Designing a minibinder for bacterial ribosomal protein bL9

One tyrosine stood out at this site on bL9, a protein of the bacterial large ribosomal subunit. Side chains from two helices of a 77-residue minibinder converged on its ring. Every structure and every effect on binding described here was computed, and none was measured.

The target sequence was: MRLILRRRVERLGNVGDVVEVNDGYARNYLLPYGFAYPYSVENIKRVEKEKKRMAERYQSHLAKMGELKEALETTSCTVTVRATEDGKLFGSVTAAMIAEELKKKGLPVEEAMIRLEAPIKELGVYEVLVHLAEEIEARLRLWVVEQEE

The starting binder was: SSDLYEDILEHLEKDAETVSEELLEEIQSLIDMAKKLVKMAEKAENEPYFDLDKFDEAADELHAALMAFVDKLEAQQ

The two are predicted to dock like this:
Amino acid sequence: MRLILRRRVERLGNVGDVVEVNDGYARNYLLPYGFAYPYSVENIKRVEKEKKRMAERYQSHLAKMGELKEALETTSCTVTVRATEDGKLFGSVTAAMIAEELKKKGLPVEEAMIRLEAPIKELGVYEVLVHLAEEIEARLRLWVVEQEE
Amino acid sequence: SSDLYEDILEHLEKDAETVSEELLEEIQSLIDMAKKLVKMAEKAENEPYFDLDKFDEAADELHAALMAFVDKLEAQQ
């Protein structure tokens, strides 16, 4: 049976490739599990349309992440904490606390995106890496300041 | 689309009725992966900053595991 691939299949080929396989393999596995369509002019157009839509969606996502990167790099994040006279924190600043402060500013950053090697235990200014996408990282300027009571 | 992983899940559930006892744990793992992807596809549609890299990684993992499973079914014939 001739098929057009909807996904990369290491043994068969890439998206959009036309392959010939045993009829049983096609009918029982490749077609129902969404790896391919039967070969036809209509299905060639269908695969090209699916491929284009997926590329457009991913590019739109990268554009949104690029905008978030720019916003993060132009916005100072301030975390207010209790500290001793020496500038040491009674607790620590965690990735969760940083994510919460960013969300308050309308910057939708999840805890898992924040690359913090260890919780911050002293007052100061820090540069924190935020992973937004595979090739997009933001450098966040973080101010850890003392709460005034 | 969300329909793809729902269709995959439905087909896995049907095949689970007829696979050998040896393959029951593997097909259940595939079912669990497909259920996760159905949920992630819904989130990707409804949440503005949903992590599409995470979705694509989970999708690649399911499809790789599916292909390995299909190869075992083919070899049993």

That tyrosine was the target's Tyr33. With Tyr25, Tyr29 and Phe35 it formed an aromatic patch, bordered by arginines, that met binder helices 1 and 3. A second target patch, around Tyr58 and His61, met the start of helix 3 and the preceding loop. Each design was made from, and compared with, the best one so far, called the template.

The first design carried E74A, late in helix 3, and was predicted to stabilize the complex. Glutamate had rested against the target's Tyr25, whereas alanine contacted both Tyr25 and Tyr29. A methyl group probably fitted beside these rings more easily than a long, charged side chain that prefers water. This design became the template.

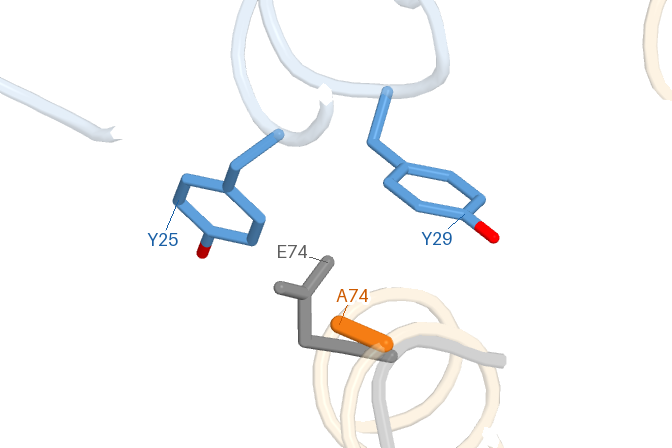
E74A beside target Tyr25 and Tyr29, with the old side chain in gray, the new one in orange and target residues in blue. These views use one predicted model apiece and draw its polar contacts as dashes; the text goes by what most predictions agree on, which may be fewer bonds.

With L4I, in helix 1, the predicted stability was essentially unchanged. Leucine and isoleucine both merely brushed the target's Arg6 and Gly34, so moving a branch point presumably had little packing to alter. The template kept Leu4.

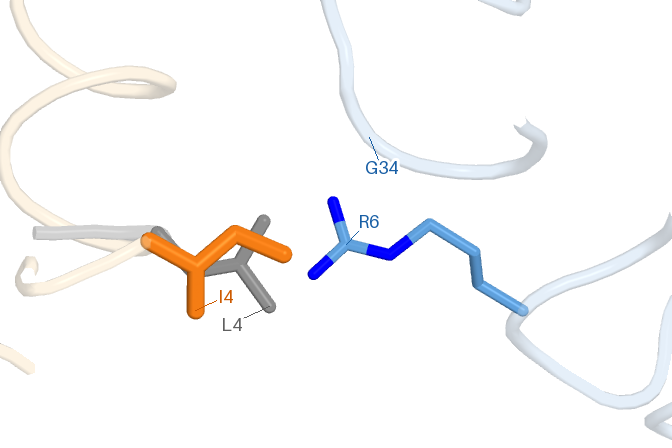
L4I near target Arg6 and Gly34.

The pair L66F/Q77A was predicted to destabilize the complex severely. In the template, Leu66 of helix 3 lay against target Tyr33 and Phe35, while the terminal Gln77 only grazed target Tyr29. The altered binder could not be placed reliably, leaving no new contacts to inspect. A phenyl ring may have crowded the aromatic patch, but the two substitutions could not be separated.

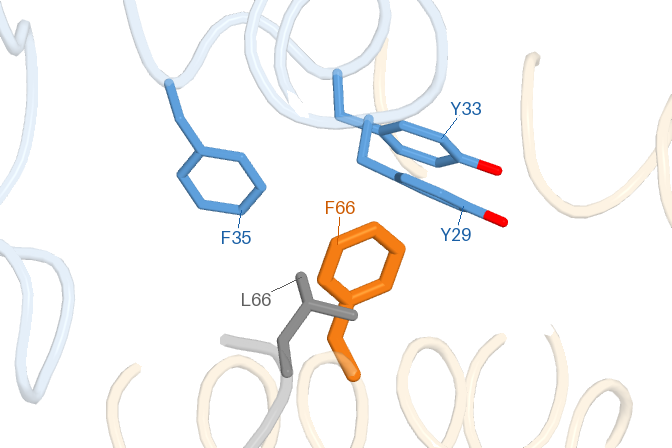
L66F with target Tyr29, Tyr33 and Phe35.

Next came E45Y/D53S, for which the prediction was a large destabilization. Position 45, in helix 2, made no lasting contact with the target as either residue. Asp53, early in helix 3, had hydrogen-bonded to target Tyr58 and to the backbone of Glu134. Serine made neither bond and only skimmed target His61. Losing those bonds seemed the likelier cause, although an effect of the new tyrosine was not excluded.

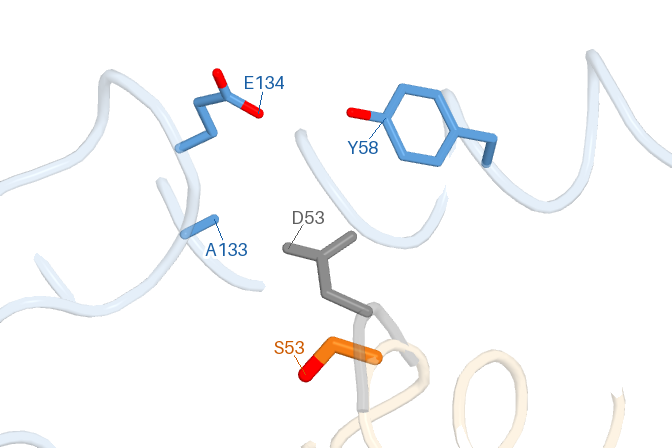
D53S with target Tyr58, Ala133 and Glu134.

V70A/A74I, which changed successive turns of helix 3, was predicted to destabilize the complex. Val70 had touched target Tyr25, Tyr29 and Tyr33, and alanine reached only Tyr29. Ile74 still met Tyr25 and Tyr29, but the binder's Asp71 lost its hydrogen bond to Tyr25. Either the thinner packing or the missing bond could have accounted for the result.

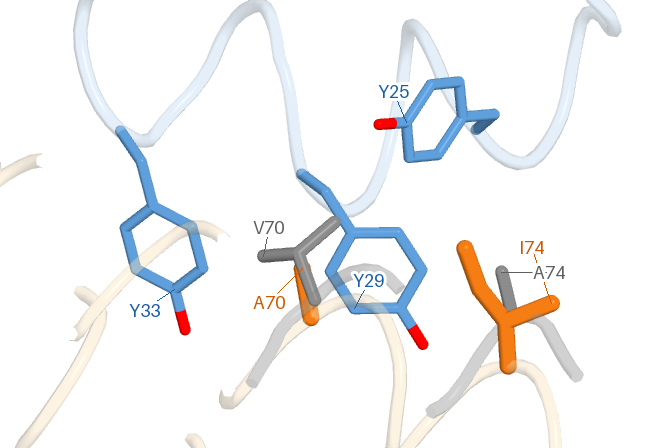
V70A/A74I against target Tyr25, Tyr29 and Tyr33.

Combining L52I/D53N at the start of helix 3 gave a much less stable predicted complex. Leu52 had lain against target Tyr58 and His61, and isoleucine retained only His61. Asn53 made slight contact with Tyr58 and neither of aspartate's hydrogen bonds. Both substitutions preserved size, but one moved a branch and the other replaced a charged acceptor with a neutral amide. Together they apparently loosened the hold on Tyr58.

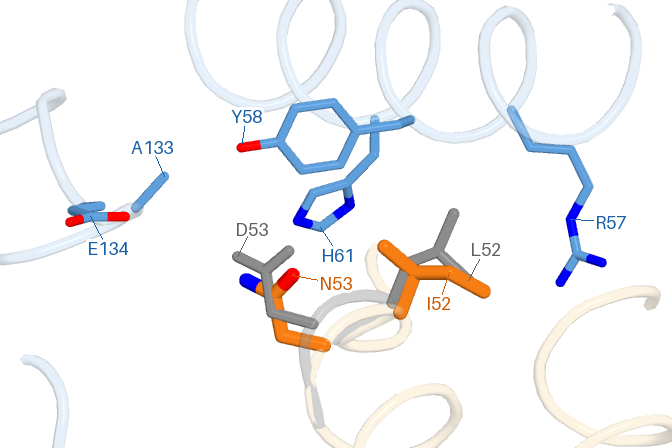
L52I/D53N with target Arg57, Tyr58, His61, Ala133 and Glu134.

The design with I8L/L52I was predicted to destabilize the complex greatly. Ile8, in helix 1, had leaned on target Tyr33, and Leu52 on Tyr58 and His61, so both patches were altered at once. No dependable binding arrangement emerged. Since each substitution exchanged one isomer for another, the result suggested that shape mattered as well as hydrophobicity, without showing at which position.

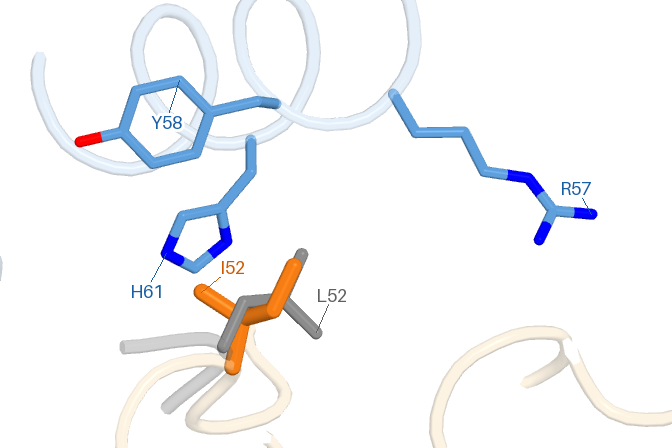
L52I beside target Arg57, Tyr58 and His61.

L52N/D71E, in helix 3, brought a large predicted loss of stability. Asparagine put a polar amide where leucine had covered target Tyr58 and His61. Glutamate lengthened Asp71, which had formed a salt bridge with target Arg11 and a hydrogen bond with Tyr25. The binder's position was too uncertain to tell which of these interactions survived.

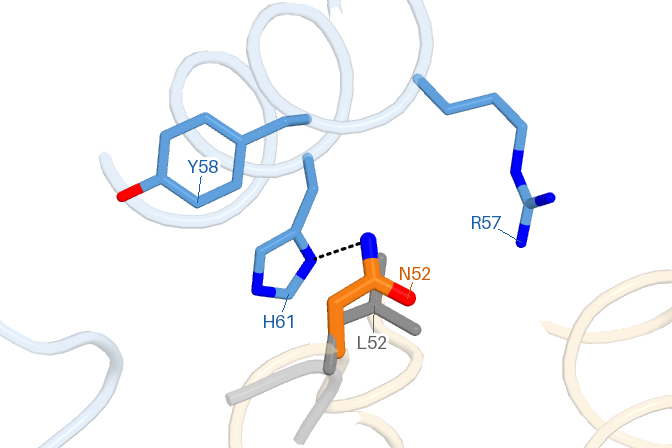
L52N beside target Arg57, Tyr58 and His61.

L66R, on its own, was predicted to destabilize the complex strongly. Arginine kept contact with target Phe35, but traded leucine's packing against Tyr33 for a hydrogen bond to that residue's backbone. The binder's His63 switched its hydrogen bond from target Arg7 to the backbone of Arg8, Met67 left target Leu30, and even the distant Asp53 lost its bond to target Tyr58. A long, charged side chain in this nonpolar spot seemed to shift the whole interface, at a cost the new bonds did not repay.

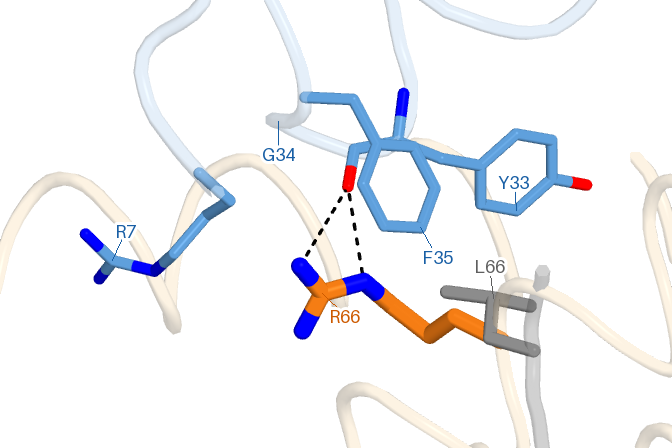
L66R with target Arg7, Tyr33, Gly34 and Phe35.

For L52K, the computed complex was far less stable, and no trustworthy placement of the binder was found. Because this was a single substitution, it showed that position 52 was sensitive in its own right. Leucine's branched, nonpolar tip probably suited the rings of target Tyr58 and His61 better than a flexible, charged chain, a reading consistent with the earlier isoleucine and asparagine designs.

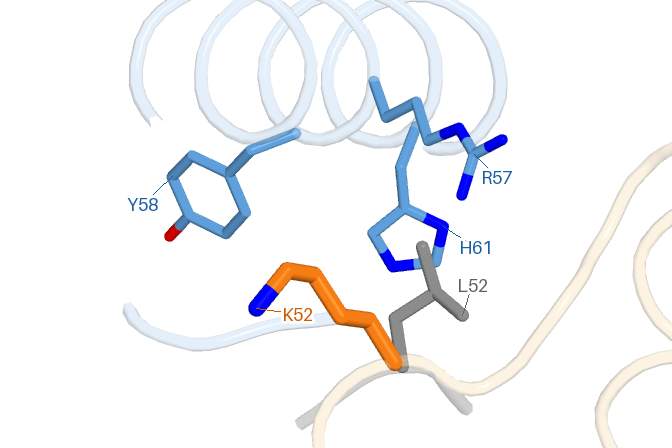
L52K beside target Arg57, Tyr58 and His61.

The substitution D71Y was predicted to destabilize the complex. Aspartate's salt bridge to target Arg11 and hydrogen bond to Tyr25 gave way to glancing contacts with Glu10, Arg11 and Tyr25. The binder's Ala74 also came away from Tyr25. At this charged edge of the aromatic patch, a short carboxylate appeared more useful than another ring.

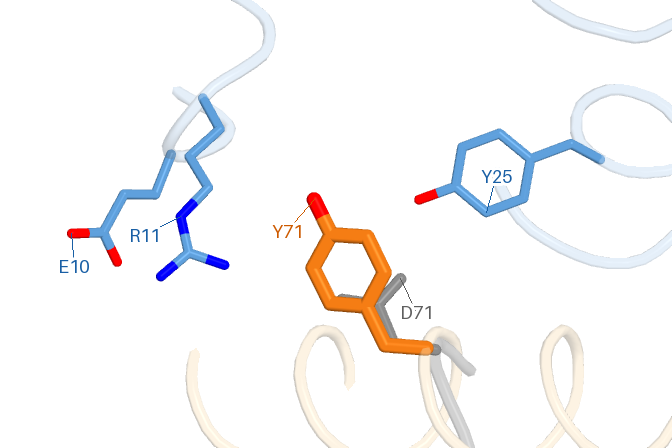
D71Y near target Glu10, Arg11 and Tyr25.

A74I was then tried alone, and it lowered the predicted stability. Isoleucine touched target Tyr25 but not Tyr29, and the hydrogen bond from binder Asp71 to Tyr25 disappeared, just as it had with V70A/A74I. Extra bulk at position 74 probably disturbed that neighboring bond. Isoleucine was thus enough to cause a setback, which left the separate effect of V70A unresolved.

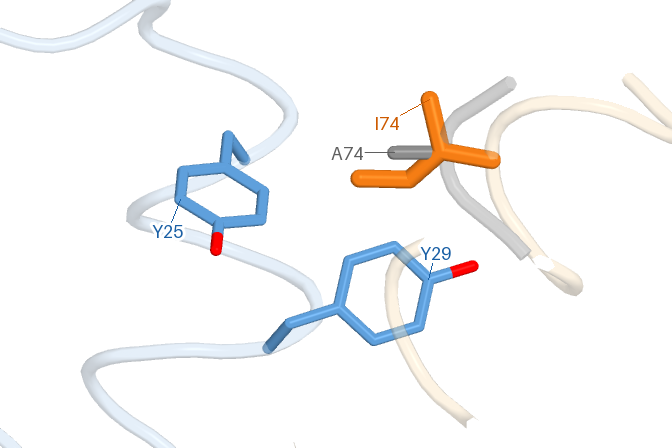
A74I against target Tyr25 and Tyr29.

M67F/A74Y put two rings on helix 3 and was predicted to destabilize the complex markedly. Met67 had fitted among target Val9, Leu30 and Phe35, whereas phenylalanine met Tyr29 instead. Tyr74 lay against target Asn28 rather than Tyr25 and Tyr29, and binder Asp71 lost its salt bridge to Arg11. Neither ring took over its predecessor's contacts, suggesting a poor fit, though their shares of the loss were unknown.

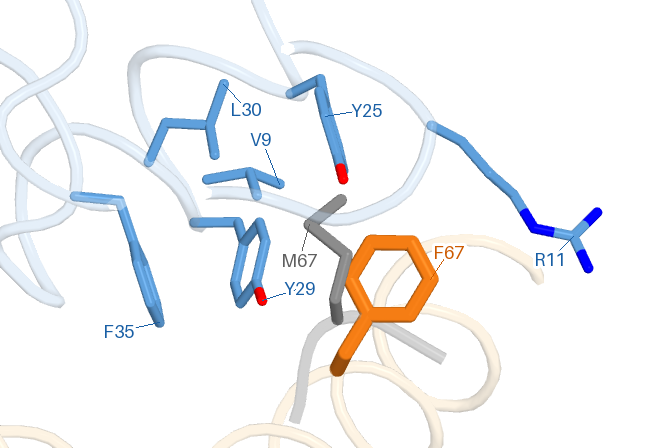
M67F with target Val9, Arg11, Tyr25, Tyr29, Leu30 and Phe35.

With L66F/V70A, the modelled complex was greatly destabilized. Leu66 and Val70 had between them covered target Tyr25, Tyr29, Tyr33 and Phe35, but the new binder found no convincing position, so its contacts could not explain the loss. Both designs containing L66F had now fared this way, which cast suspicion on that ring without isolating it.

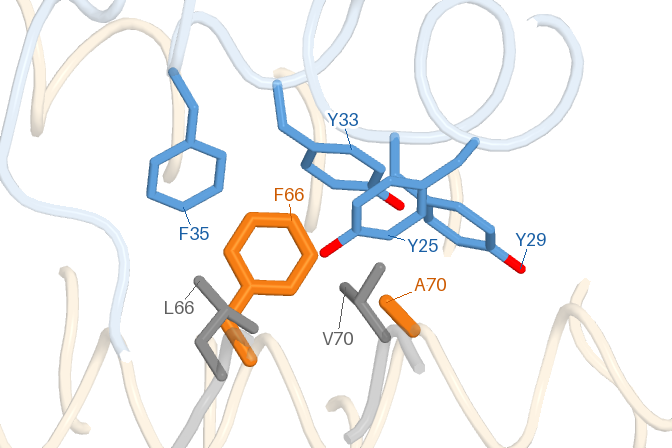
L66F/V70A with target Tyr25, Tyr29, Tyr33 and Phe35.

The combination E42D/D56F was predicted to stabilize the complex. Position 42, in helix 2, had no persistent target contact before or after. In helix 3, Asp56 had scarcely reached target Tyr58, while phenylalanine settled against both Tyr58 and Met54. Covering that nonpolar surface was the most plausible source of the gain, although D56F was never tried alone. Both substitutions joined E74A in the template.

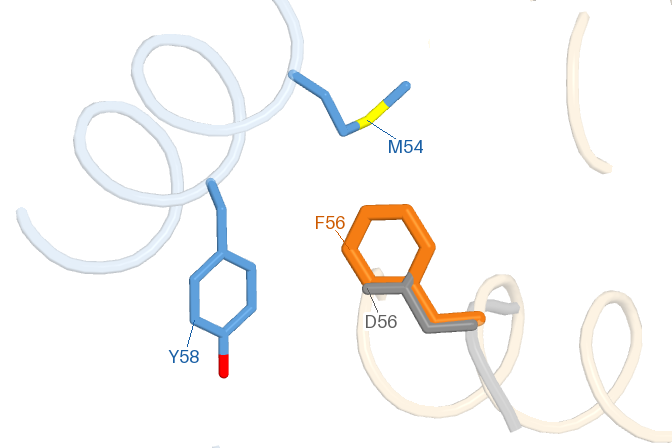
D56F beside target Met54 and Tyr58.

L4E/V70F raised the predicted stability of the complex. Leu4 had only grazed target Arg6, Arg7 and Gly34, whereas glutamate formed salt bridges with both arginines. Phe70 kept valine's contacts with target Tyr25, Tyr29 and Tyr33 and extended to Phe35. The binder's His11 also gained a backbone hydrogen bond to Tyr33, and its Met67 reached Tyr25. Complementary charge and fuller aromatic packing could each have helped, and both substitutions entered the template.

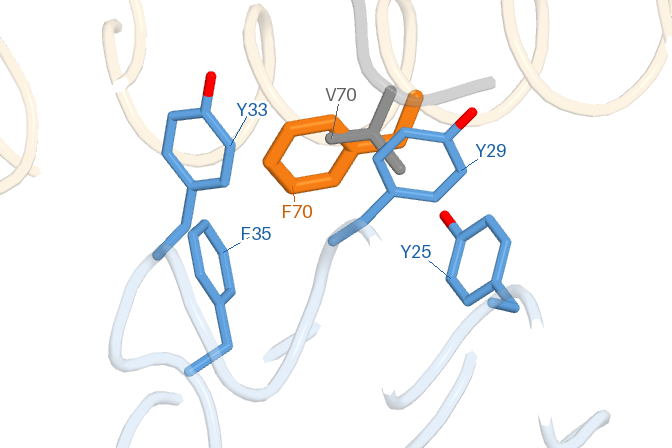
V70F with target Tyr25, Tyr29, Tyr33 and Phe35.

The design with A44K/M67K was predicted to destabilize the complex. In helix 2, Ala44 had brushed target Arg57, and lysine made no lasting contact. Met67 had nestled among target Val9, Tyr25, Leu30 and Phe35. Lys67 kept Val9, met Glu10 and Tyr29, and hydrogen-bonded to the Glu10 backbone, but brought its positive charge close to target Arg11. Binder Glu4 also lost its salt bridge to Arg6, while Phe56 left target Met54 and Phe70 left Tyr25. Repulsion and poorer packing at position 67 were likely causes, though A44K may have contributed.

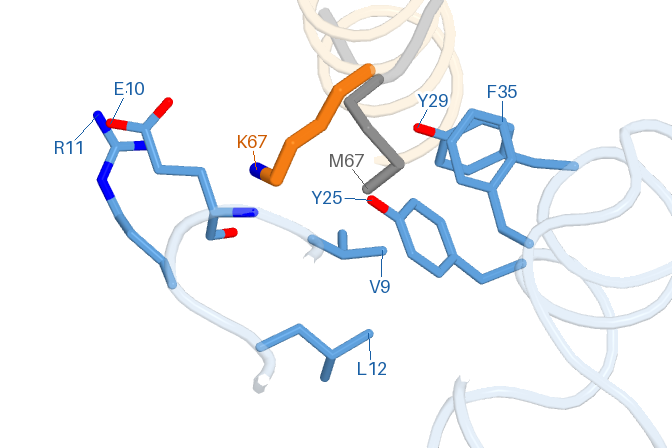
M67K with target Val9, Glu10, Arg11, Leu12, Tyr25, Tyr29 and Phe35.

The best design overall therefore carried L4E/E42D/D56F/V70F/E74A. Its interface was modelled with confidence, and its complex was predicted to be far more stable than that of the starting binder.

Its sequence was: SSDEYEDILEHLEKDAETVSEELLEEIQSLIDMAKKLVKMADKAENEPYFDLDKFFEAADELHAALMAFFDKLAAQQ

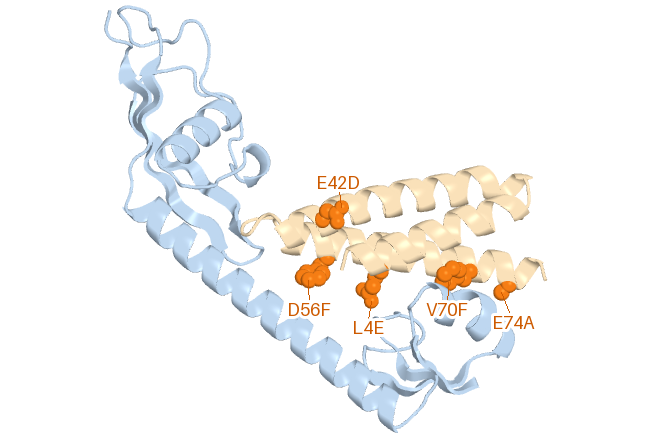
The whole final complex, with the target in pale blue, the binder in pale orange and the side chains that differ from the start as orange spheres.

Taken together, the predictions favored nonpolar side chains of closely matched shape on both patches. Around target Tyr33, these were the binder's Leu66, Met67 and Phe70, supported by Ile8, His11 and Leu12 from helix 1, with a small alanine at position 74. Around target Tyr58, they were binder Leu52 and Phe56, beside the hydrogen-bonding Asp53. Along the basic border, acidic residues were preferred, with binder Glu4 facing target Arg6 and Arg7, and binder Asp71 facing target Arg11.

The predictions argued against positive charge at binder positions 52 and 66, and probably 67, against trading the carboxylate at 71 for a ring, and against bulk at 74. On the weaker evidence of paired substitutions, they also discouraged replacing Asp53 or putting phenylalanine at 66 or 67. New rings accompanied predicted gains only at 56 and 70, where they extended the existing contacts without displacing them.